# Designing a minibinder against TEN1

The target is the CST complex subunit TEN1 from Thoracicalcarea.

Target sequence: MNDSAAHVRTSLEELSCVVTTAGWPSLRLRALGWLRGYQVATNSGYLESVGEPLGPHTVPVDLRLVDSPPANKLVEVFGELQIVDGRPCILAKFFSEADGVDATLYHRATQKLADRYPQIQR

Starting binder sequence: DEEEEEEEKMVAALEIVDKSIDEVFEVADSKDDKEEKLKEVLDSMEEKLKKIGVPSYFYKFLKIVIDAIMYVLDEENQ

Predicted structure:
């Protein structure tokens, strides 16, 4: 019903290895991480993974669409996957602050949901 | 036990939140009555979350959906 419009949960481990958008059914994604490295002059930063088993991983974030990004906070980004110079980048649409979220519980719960509702071909 | 119960409540709550966010973006394609439809999504989600009983995360989950709504409404003004 709403599969084509969904922002698919993606781990930063998985994103950090992406070199092409081929095979992705949708470029809309969401991910949990620390927003760090905010540079106002370039409207850029990166997400750093939290609570992922093989972490930490980082993925660049393009912030040109976001006013007052929540720098140095734990967030969930909603955005679109881009490949820039052969490396993954998230074009952020908005952030939701996730302060106080138990990342281990979050990842276990989201994995159970992914097992119930597989939405990405990998 | 208590840890397993908390995890199952989190799963149920996230499922509701995820479906609500999907509805917000589906409404974004509507030409008419966007604000009314978005209010209905938020009200329905809030009611369902109250039934699950995740008080420590309730406002965080509500805020996620509100942020999505605000994004959709702001995009309309572009």
């Amino acid at each position: 019903m709403n599969d084509s419009a969904a922002h698919v949960r993606t781990s930063l481990e998985e994103l950090s290895c992406v070199v092409t958008t081929a095979g992705w059914p949708s470029l809309r994604l969401r991910a949990l991480g620390w927003l760090r490295g905010y540079q106002v002059a370039t409207n850029s930063g990166y997400l750093e993974s939290v609570g992922e088993p093989l972490g930490p991983h980082t993925v660049p974030v393009d912030l040109r669409l976001v006013d007052s990004p929540p720098a140095n906070k734990l967030v969930e980004v909603f955005g679109e996957l881009q490949i820039v110079d052969g490396r993954p980048c998230i074009l952020a649409k908005f952030f939701s602050e996730a302060d106080g979220v138990d990342a281990t519980l979050y990842h276990r719960a989201t994995q159970k949901l992914a097992d119930r509702y597989p939405q990405i071909q990998r | 036990d208590e840890e397993e119960e908390e995890e199952e409540k989190m799963v149920a709550a996230l499922e509701i939140v995820d479906k609500s966010i999907d509805e917000v973006f589906e409404v974004a394609d509507s030409k008419d009555d966007k604000e009314e439809k978005l209010k209905e999504v938020l009200d329905s989600m809030e009611e369902k979350l109250k039934k699950i009983g995740v008080p420590s995360y309730f406002y965080k989950f509500l805020k996620i959906v509100i942020d999505a709504i605000m994004y959709v409404l702001d995009e309309e003004n572009q």

Every structure and binding effect described here is a computational prediction, not a measurement.

## 1. L14F and I52V

The first mutant changes two binder residues. Leu14, in helix 1, only grazes the target's Arg9, Ala109, Thr110 and Leu113, while Ile52, in helix 2, makes no lasting contact with the target.

The pair is predicted to strengthen binding, and this mutant becomes the working design. Phe14 rests against the target's Arg9, Tyr106, Ala109 and Thr110, and Val52 stays out of the interface. The larger ring plausibly fills space that leucine leaves open, although this comparison cannot separate the two mutations.

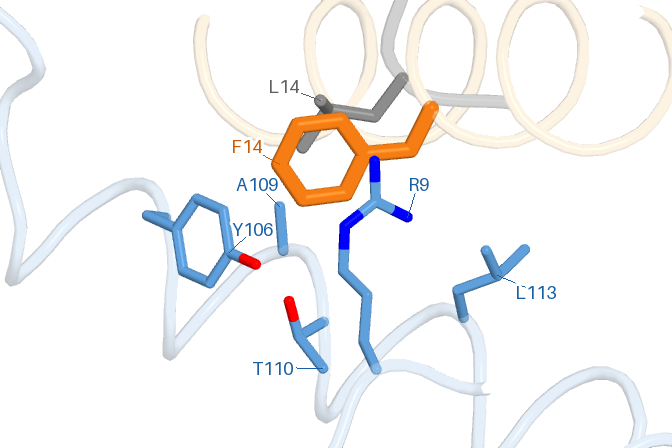
L14F beside the target's Arg9, Tyr106, Ala109, Thr110 and Leu113, with the old side chain in gray, the new one in orange and target residues in blue. Throughout, dashed lines are the polar contacts of just the one model drawn; the text goes by what most predictions agree on, which may be fewer bonds.

## 2. E8K and A68M

In the binder's helix 1, Glu8 forms salt bridges with the target's Lys112 and Arg116. In helix 3, Ala68 lies against the target's Phe94.

Together the mutations are predicted to weaken binding greatly, so neither is kept. The mutant cannot be placed reliably on the target. Lysine would face two positive charges, and methionine might crowd Phe94, but either or both could be responsible.

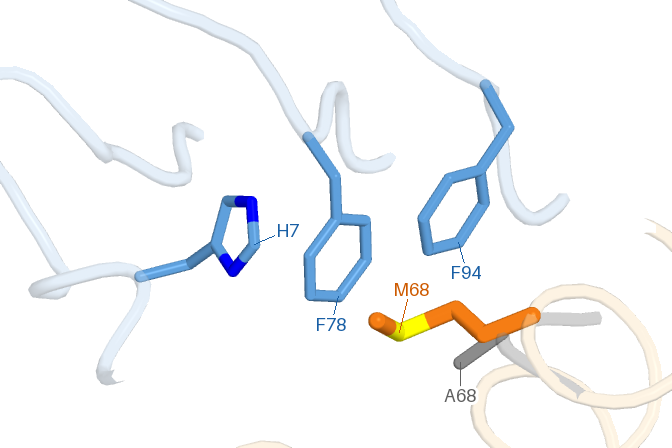
A68M overlaid on the working design's pose, with the target's His7, Phe78 and Phe94.

## 3. K60F

The binder's Lys60, in helix 3, hydrogen-bonds to the backbone of the target's Asp99 and touches Gly100 and Val101 in the same loop.

Phenylalanine here is predicted to strengthen binding, and K60F joins the working design. The ring settles against the target's Ala98 and Val101. Covering these nonpolar side chains with a broad, rigid surface appears to outweigh losing both the hydrogen bond and a separate contact between the binder's Asp22 and the target's Ala6.

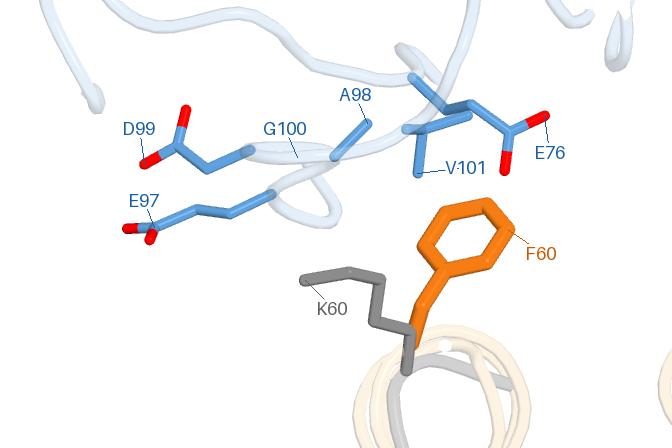
K60F with the target's Glu76 and its Glu97 to Val101 stretch.

## 4. E6R

Near the start of the binder's helix 1, Glu6 leans on the target's Leu105.

Reversing its charge leaves predicted binding essentially unchanged, and the working design keeps glutamate. Arg6 only brushes Leu105. A leucine offers neither residue a charged partner, which may explain why the sign of the charge matters so little.

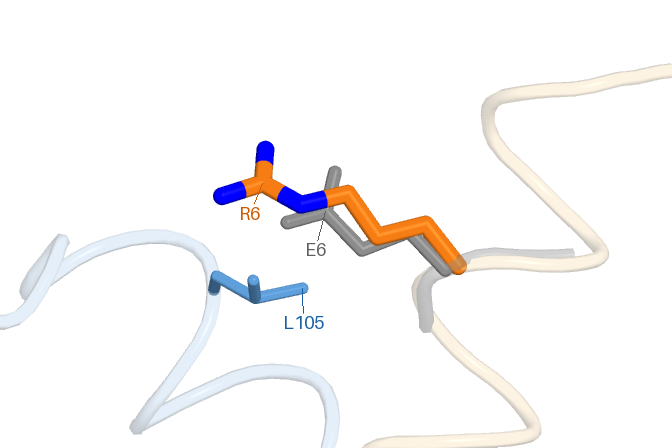
E6R next to the target's Leu105.

## 5. E6F

This mutant replaces the same binder glutamate, still in contact with the target's Leu105, with an aromatic residue.

The mutation is predicted to strengthen binding and is carried forward. Phe6 has the same partner, Leu105, so the gain probably comes from a better chemical match: a nonpolar ring can shield leucine from water without bringing a charge up against it.

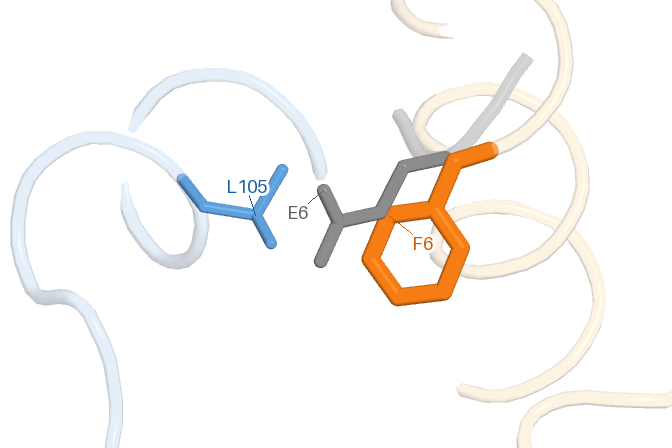
E6F next to the target's Leu105.

## 6. M10Q

One helical turn along, the binder's Met10 also touches the target's Leu105.

Glutamine is predicted to weaken binding severely, and methionine stays. Gln10 still reaches Leu105, but the binder's Glu7 loses its close fit against the target's Leu105 and Lys112. New contacts from the binder's Ile64 to the target's Glu76 and Ser96 do not compensate. Glutamine is close to methionine in length, so the likely problem is a polar amide on a nonpolar patch.

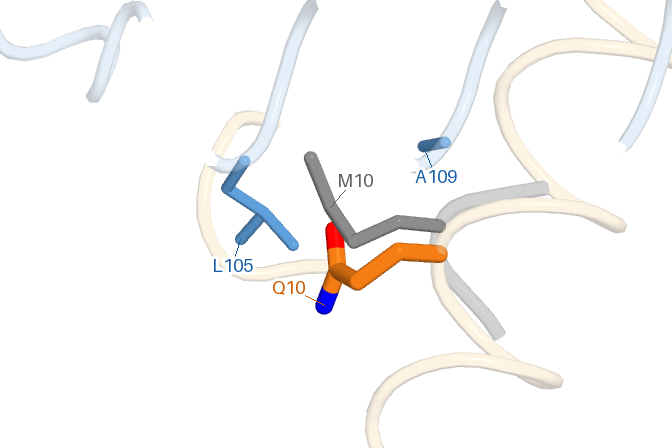
M10Q with the target's Leu105 and Ala109.

## 7. M10L and F60L

Two binder residues become leucine: Met10, which meets the target's Leu105, and Phe60, which covers its Ala98 and Val101.

This combination is predicted to weaken binding and is set aside. Leu10 touches the target's Leu105 and now Ala109, while Leu60 keeps both of phenylalanine's partners. The contacts alone do not explain the decline, and this mutant cannot tell us which mutation causes it.

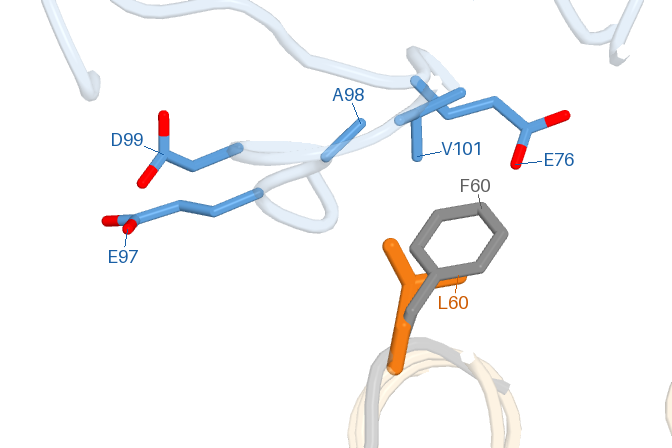
F60L with the target's Glu76, Glu97, Ala98, Asp99 and Val101.

## 8. F60R

Here arginine replaces the binder's Phe60 over the target's Ala98 and Val101.

The result is a large predicted weakening of binding, so Phe60 remains. Arg60 keeps both neighbors and adds a salt bridge to the target's Glu76. However, the binder's Tyr57 loses its contact with the target's Val101 and its hydrogen bond to the Asp102 backbone, and the binder's Phe14 trades the target's Thr110 for Arg9. The new ion pair seems a poor exchange for a ring that seats this region well.

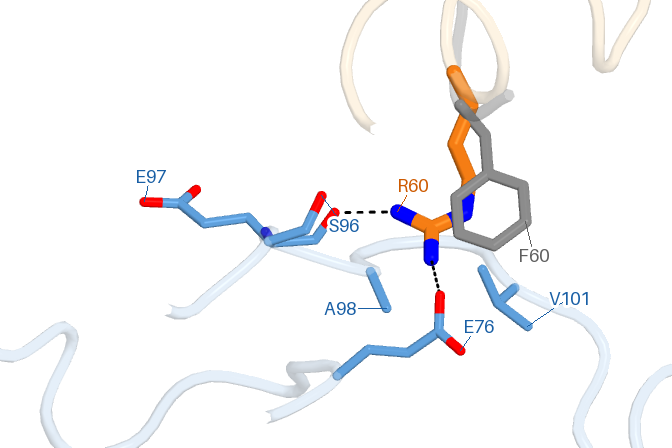
F60R with the target's Glu76, Ser96, Glu97, Ala98 and Val101.

## 9. M10V and A68M

This mutant shortens the binder's Met10, beside the target's Leu105, and lengthens its Ala68, beside the target's Phe94.

The two mutations are predicted to weaken binding, and the working design is unchanged. Val10 still meets Leu105, and Met68 reaches the target's Phe78 as well as Phe94. Yet the binder's Glu7, Val11 and Phe25 lose close contact with the target's Lys112, Leu113 and Phe94, respectively. Valine's poor fit in helices or methionine's extra bulk could shift the binder, but neither mutation is tested alone.

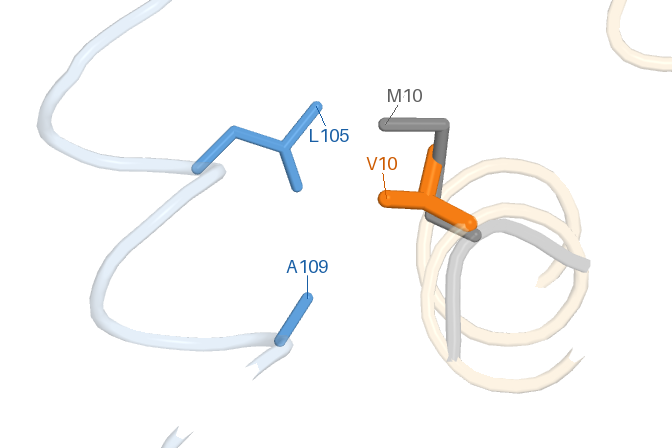
M10V with the target's Leu105 and Ala109.

## 10. V11W

The binder's Val11 nestles among Ala109, Lys112 and Leu113 on a target helix.

Tryptophan is predicted to weaken binding sharply and is not adopted. Trp11 touches the target's Ala109, Lys112 and Arg116 but misses Leu113. The binder's Glu7 no longer lies snugly against the target's Arg108 and Lys112, and its Glu8 loses the salt bridge to Lys112. The site appears suited to a compact nonpolar residue, with a large ring disturbing the neighbors.

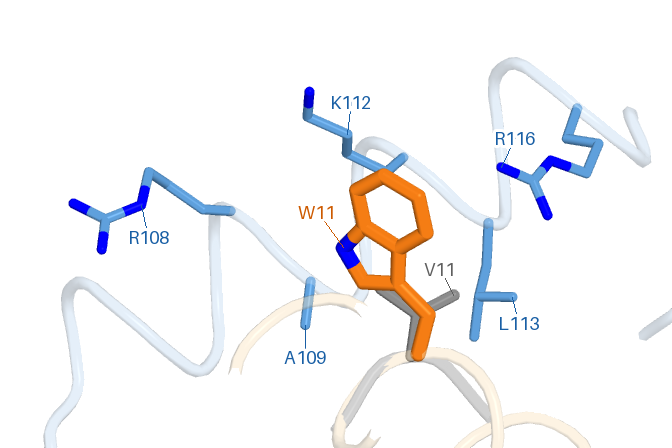
V11W with the target's Arg108, Ala109, Lys112, Leu113 and Arg116.

## 11. E7W and V11K

The binder's Glu7 lies along the target's Leu105, Arg108 and Lys112, forming salt bridges with the latter two. It is mutated along with Val11, the neighbor of the target's Ala109, Lys112 and Leu113.

Predicted binding weakens drastically, and both mutations are dropped. No dependable bound arrangement emerges. Removing an acid and adding a base could each be costly opposite a positively charged helix, and their shares cannot be separated.

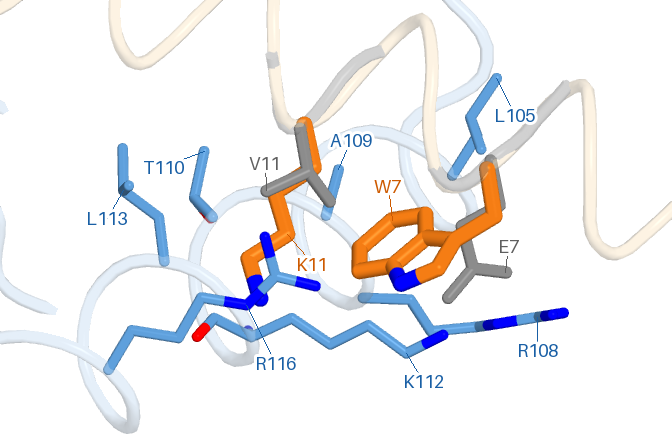
E7W and V11K overlaid on the working design's pose, with target residues including Leu105, Arg108, Ala109, Lys112 and Leu113.

## 12. F14L

In the working design, the binder's Phe14 contacts the target's Tyr106, Ala109 and Thr110. This mutation restores the original leucine while leaving Val52 in place.

The reversal is predicted to weaken binding substantially, so phenylalanine is retained. Leu14 touches Ala109 and Thr110 but falls short of Tyr106. This isolates position 14 and suggests that the ring's reach to the tyrosine is behind much of the first mutant's predicted gain.

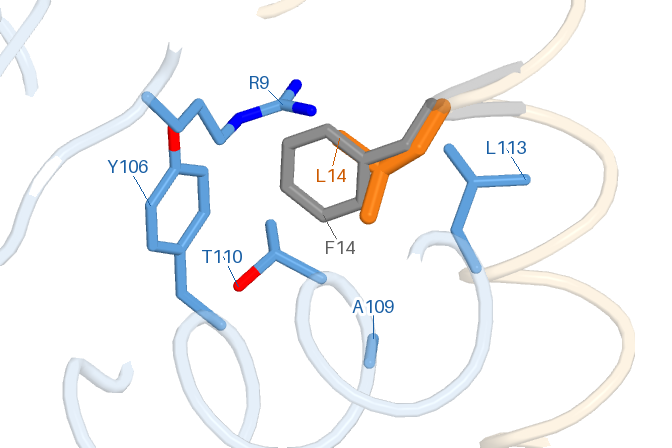
F14L with the target's Arg9, Tyr106, Ala109, Thr110 and Leu113.

## 13. V11R

Arginine now replaces the binder's Val11, between the target's Ala109, Lys112 and Leu113, with no accompanying mutation.

On its own it is predicted to weaken binding greatly, and valine stays. The mutant's position on the target is uncertain, so no contacts can be assigned. Arginine probably brings both excess bulk and a positive charge near the target's Lys112 and Arg116. Every replacement tried here is larger than valine, and all three mutants fare poorly.

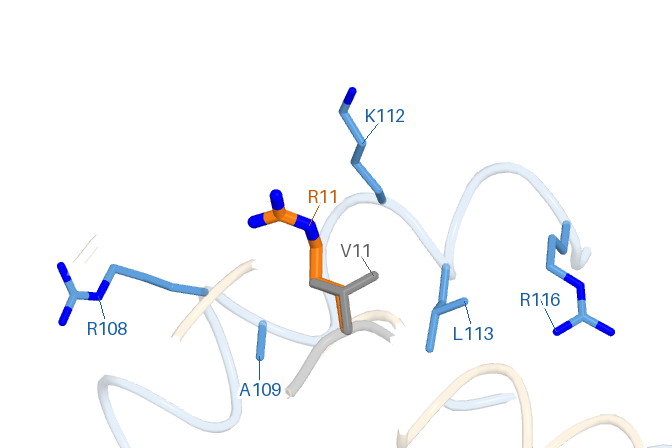
V11R with the target's Arg108, Ala109, Lys112, Leu113 and Arg116.

## 14. K63R

In the binder's helix 3, Lys63 makes only glancing contact with the target's Ser96.

Arginine makes no appreciable difference to predicted binding, and the working design keeps lysine. Arg63 lies against the target's Glu97, and the binder's Phe60 gains a contact with the target's Tyr106. The swap preserves charge at what seems a peripheral position, and the added contacts bring no evident benefit.

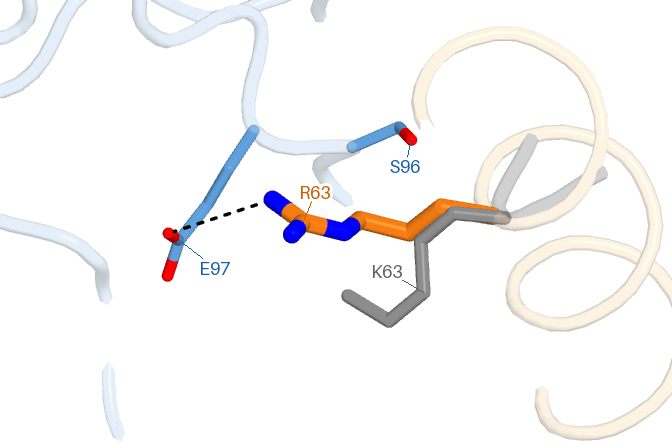
K63R with the target's Ser96 and Glu97.

## 15. F60L

The binder's Phe60, over the target's Ala98 and Val101, becomes leucine again, this time with Met10 intact.

The single mutation is predicted to weaken binding and is not kept. Leu60 retains both partners, and the binder's Phe14 picks up the target's Arg9. Nonpolar character alone seems insufficient, perhaps because leucine covers less of the loop than a flat ring. F60L could therefore account for the decline in mutant 7, leaving the effect of M10L unresolved.

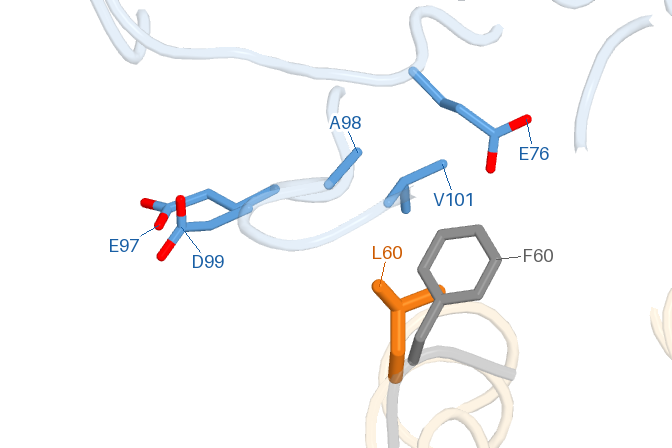
F60L with the target's Glu76, Glu97, Ala98, Asp99 and Val101.

## 16. E15P

Midway along the binder's helix 1, Glu15 rests on the target's Leu113 and Tyr117 and hydrogen-bonds to the tyrosine.

With proline, binding is predicted to weaken steeply, so Glu15 remains. Pro15 touches only Leu113. The binder's Phe14 gains the target's Arg9 and Leu113, but its Glu7 loses close contact with the target's Arg108 and Lys112, and its Phe25 leaves the target's Phe94. Proline lacks the backbone NH that a helix needs, so distortion may explain these distant changes.

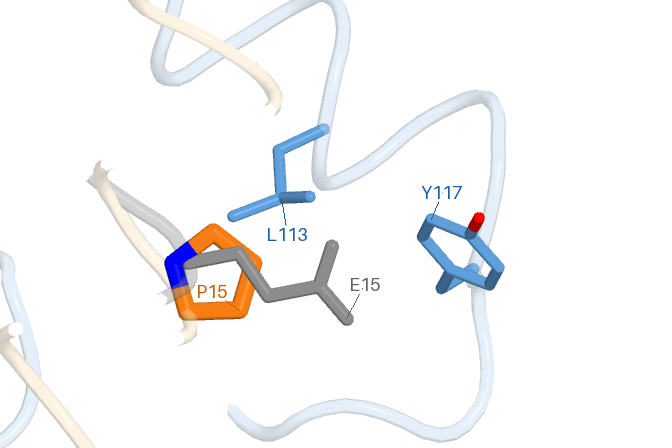
E15P with the target's Leu113 and Tyr117.

## 17. F25M and F60M

Two binder rings become methionine: Phe25 in helix 1, which contacts the target's His7 and Phe94, and Phe60, which contacts its Ala98 and Val101.

The pair is predicted to weaken binding by a wide margin, and both phenylalanines stay. Met25 keeps only Phe94 and Met60 only Val101, although the binder's Phe14 gains the target's Arg9. Slender, flexible chains probably cover these surfaces less well than rings, but the loss cannot be assigned to either position.

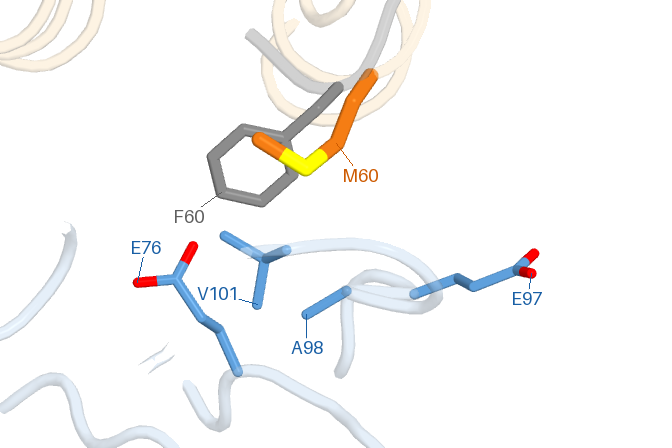
F60M with the target's Glu76, Glu97, Ala98 and Val101.

## The resulting design

The best design overall is mutant 5, carrying E6F, L14F, I52V and K60F. It has a confidently modelled interface and is predicted to bind far more strongly than the starting binder.

Final binder sequence: DEEEEFEEKMVAAFEIVDKSIDEVFEVADSKDDKEEKLKEVLDSMEEKLKKVGVPSYFYFFLKIVIDAIMYVLDEENQ

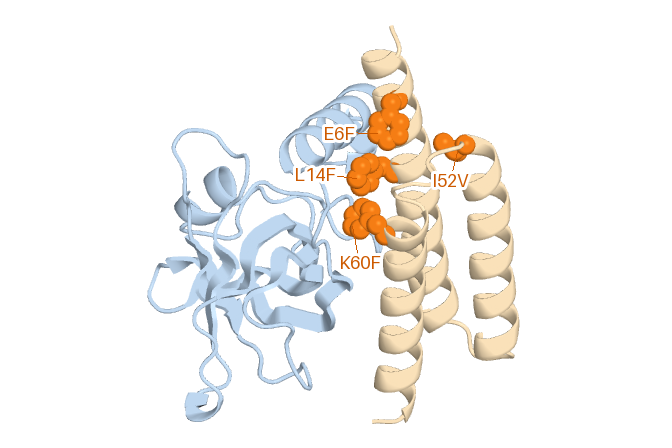
The whole final complex, with the target in pale blue, the binder in pale orange and side chains that differ from the start as orange spheres.

## What TEN1 wants from a binder

The predictions favor phenylalanine at three binder positions: 6 against the target's Leu105, 14 against its Tyr106, Ala109 and Thr110, and 60 against its Ala98 and Val101. They also favor keeping methionine at binder position 10 and a compact valine at 11. Val52 is carried along with no evidence of a benefit of its own.

Around this nonpolar core, the modelled binder uses acids: Glu7 and Glu8 pair with the target's Arg108, Lys112 and Arg116, Asp18 pairs with its Arg9 and Arg30, and Glu15 and Asp67 hydrogen-bond to its Tyr117 and Ser96. The binder's Ile21, Phe25, Ile64, Ala68 and Tyr71 cover the target strands around Phe78 and Phe94, while its Tyr57 holds the loop at Val101 and Asp102. Most of these positions are untested or changed only in pairs, so their preferences are less certain.

The predictions argue against a polar amide at position 10, bulk or positive charge at 11, proline at 15, and giving up the rings at 14 or 60. An added contact, even a salt bridge, is not enough to strengthen predicted binding when the surrounding fit suffers.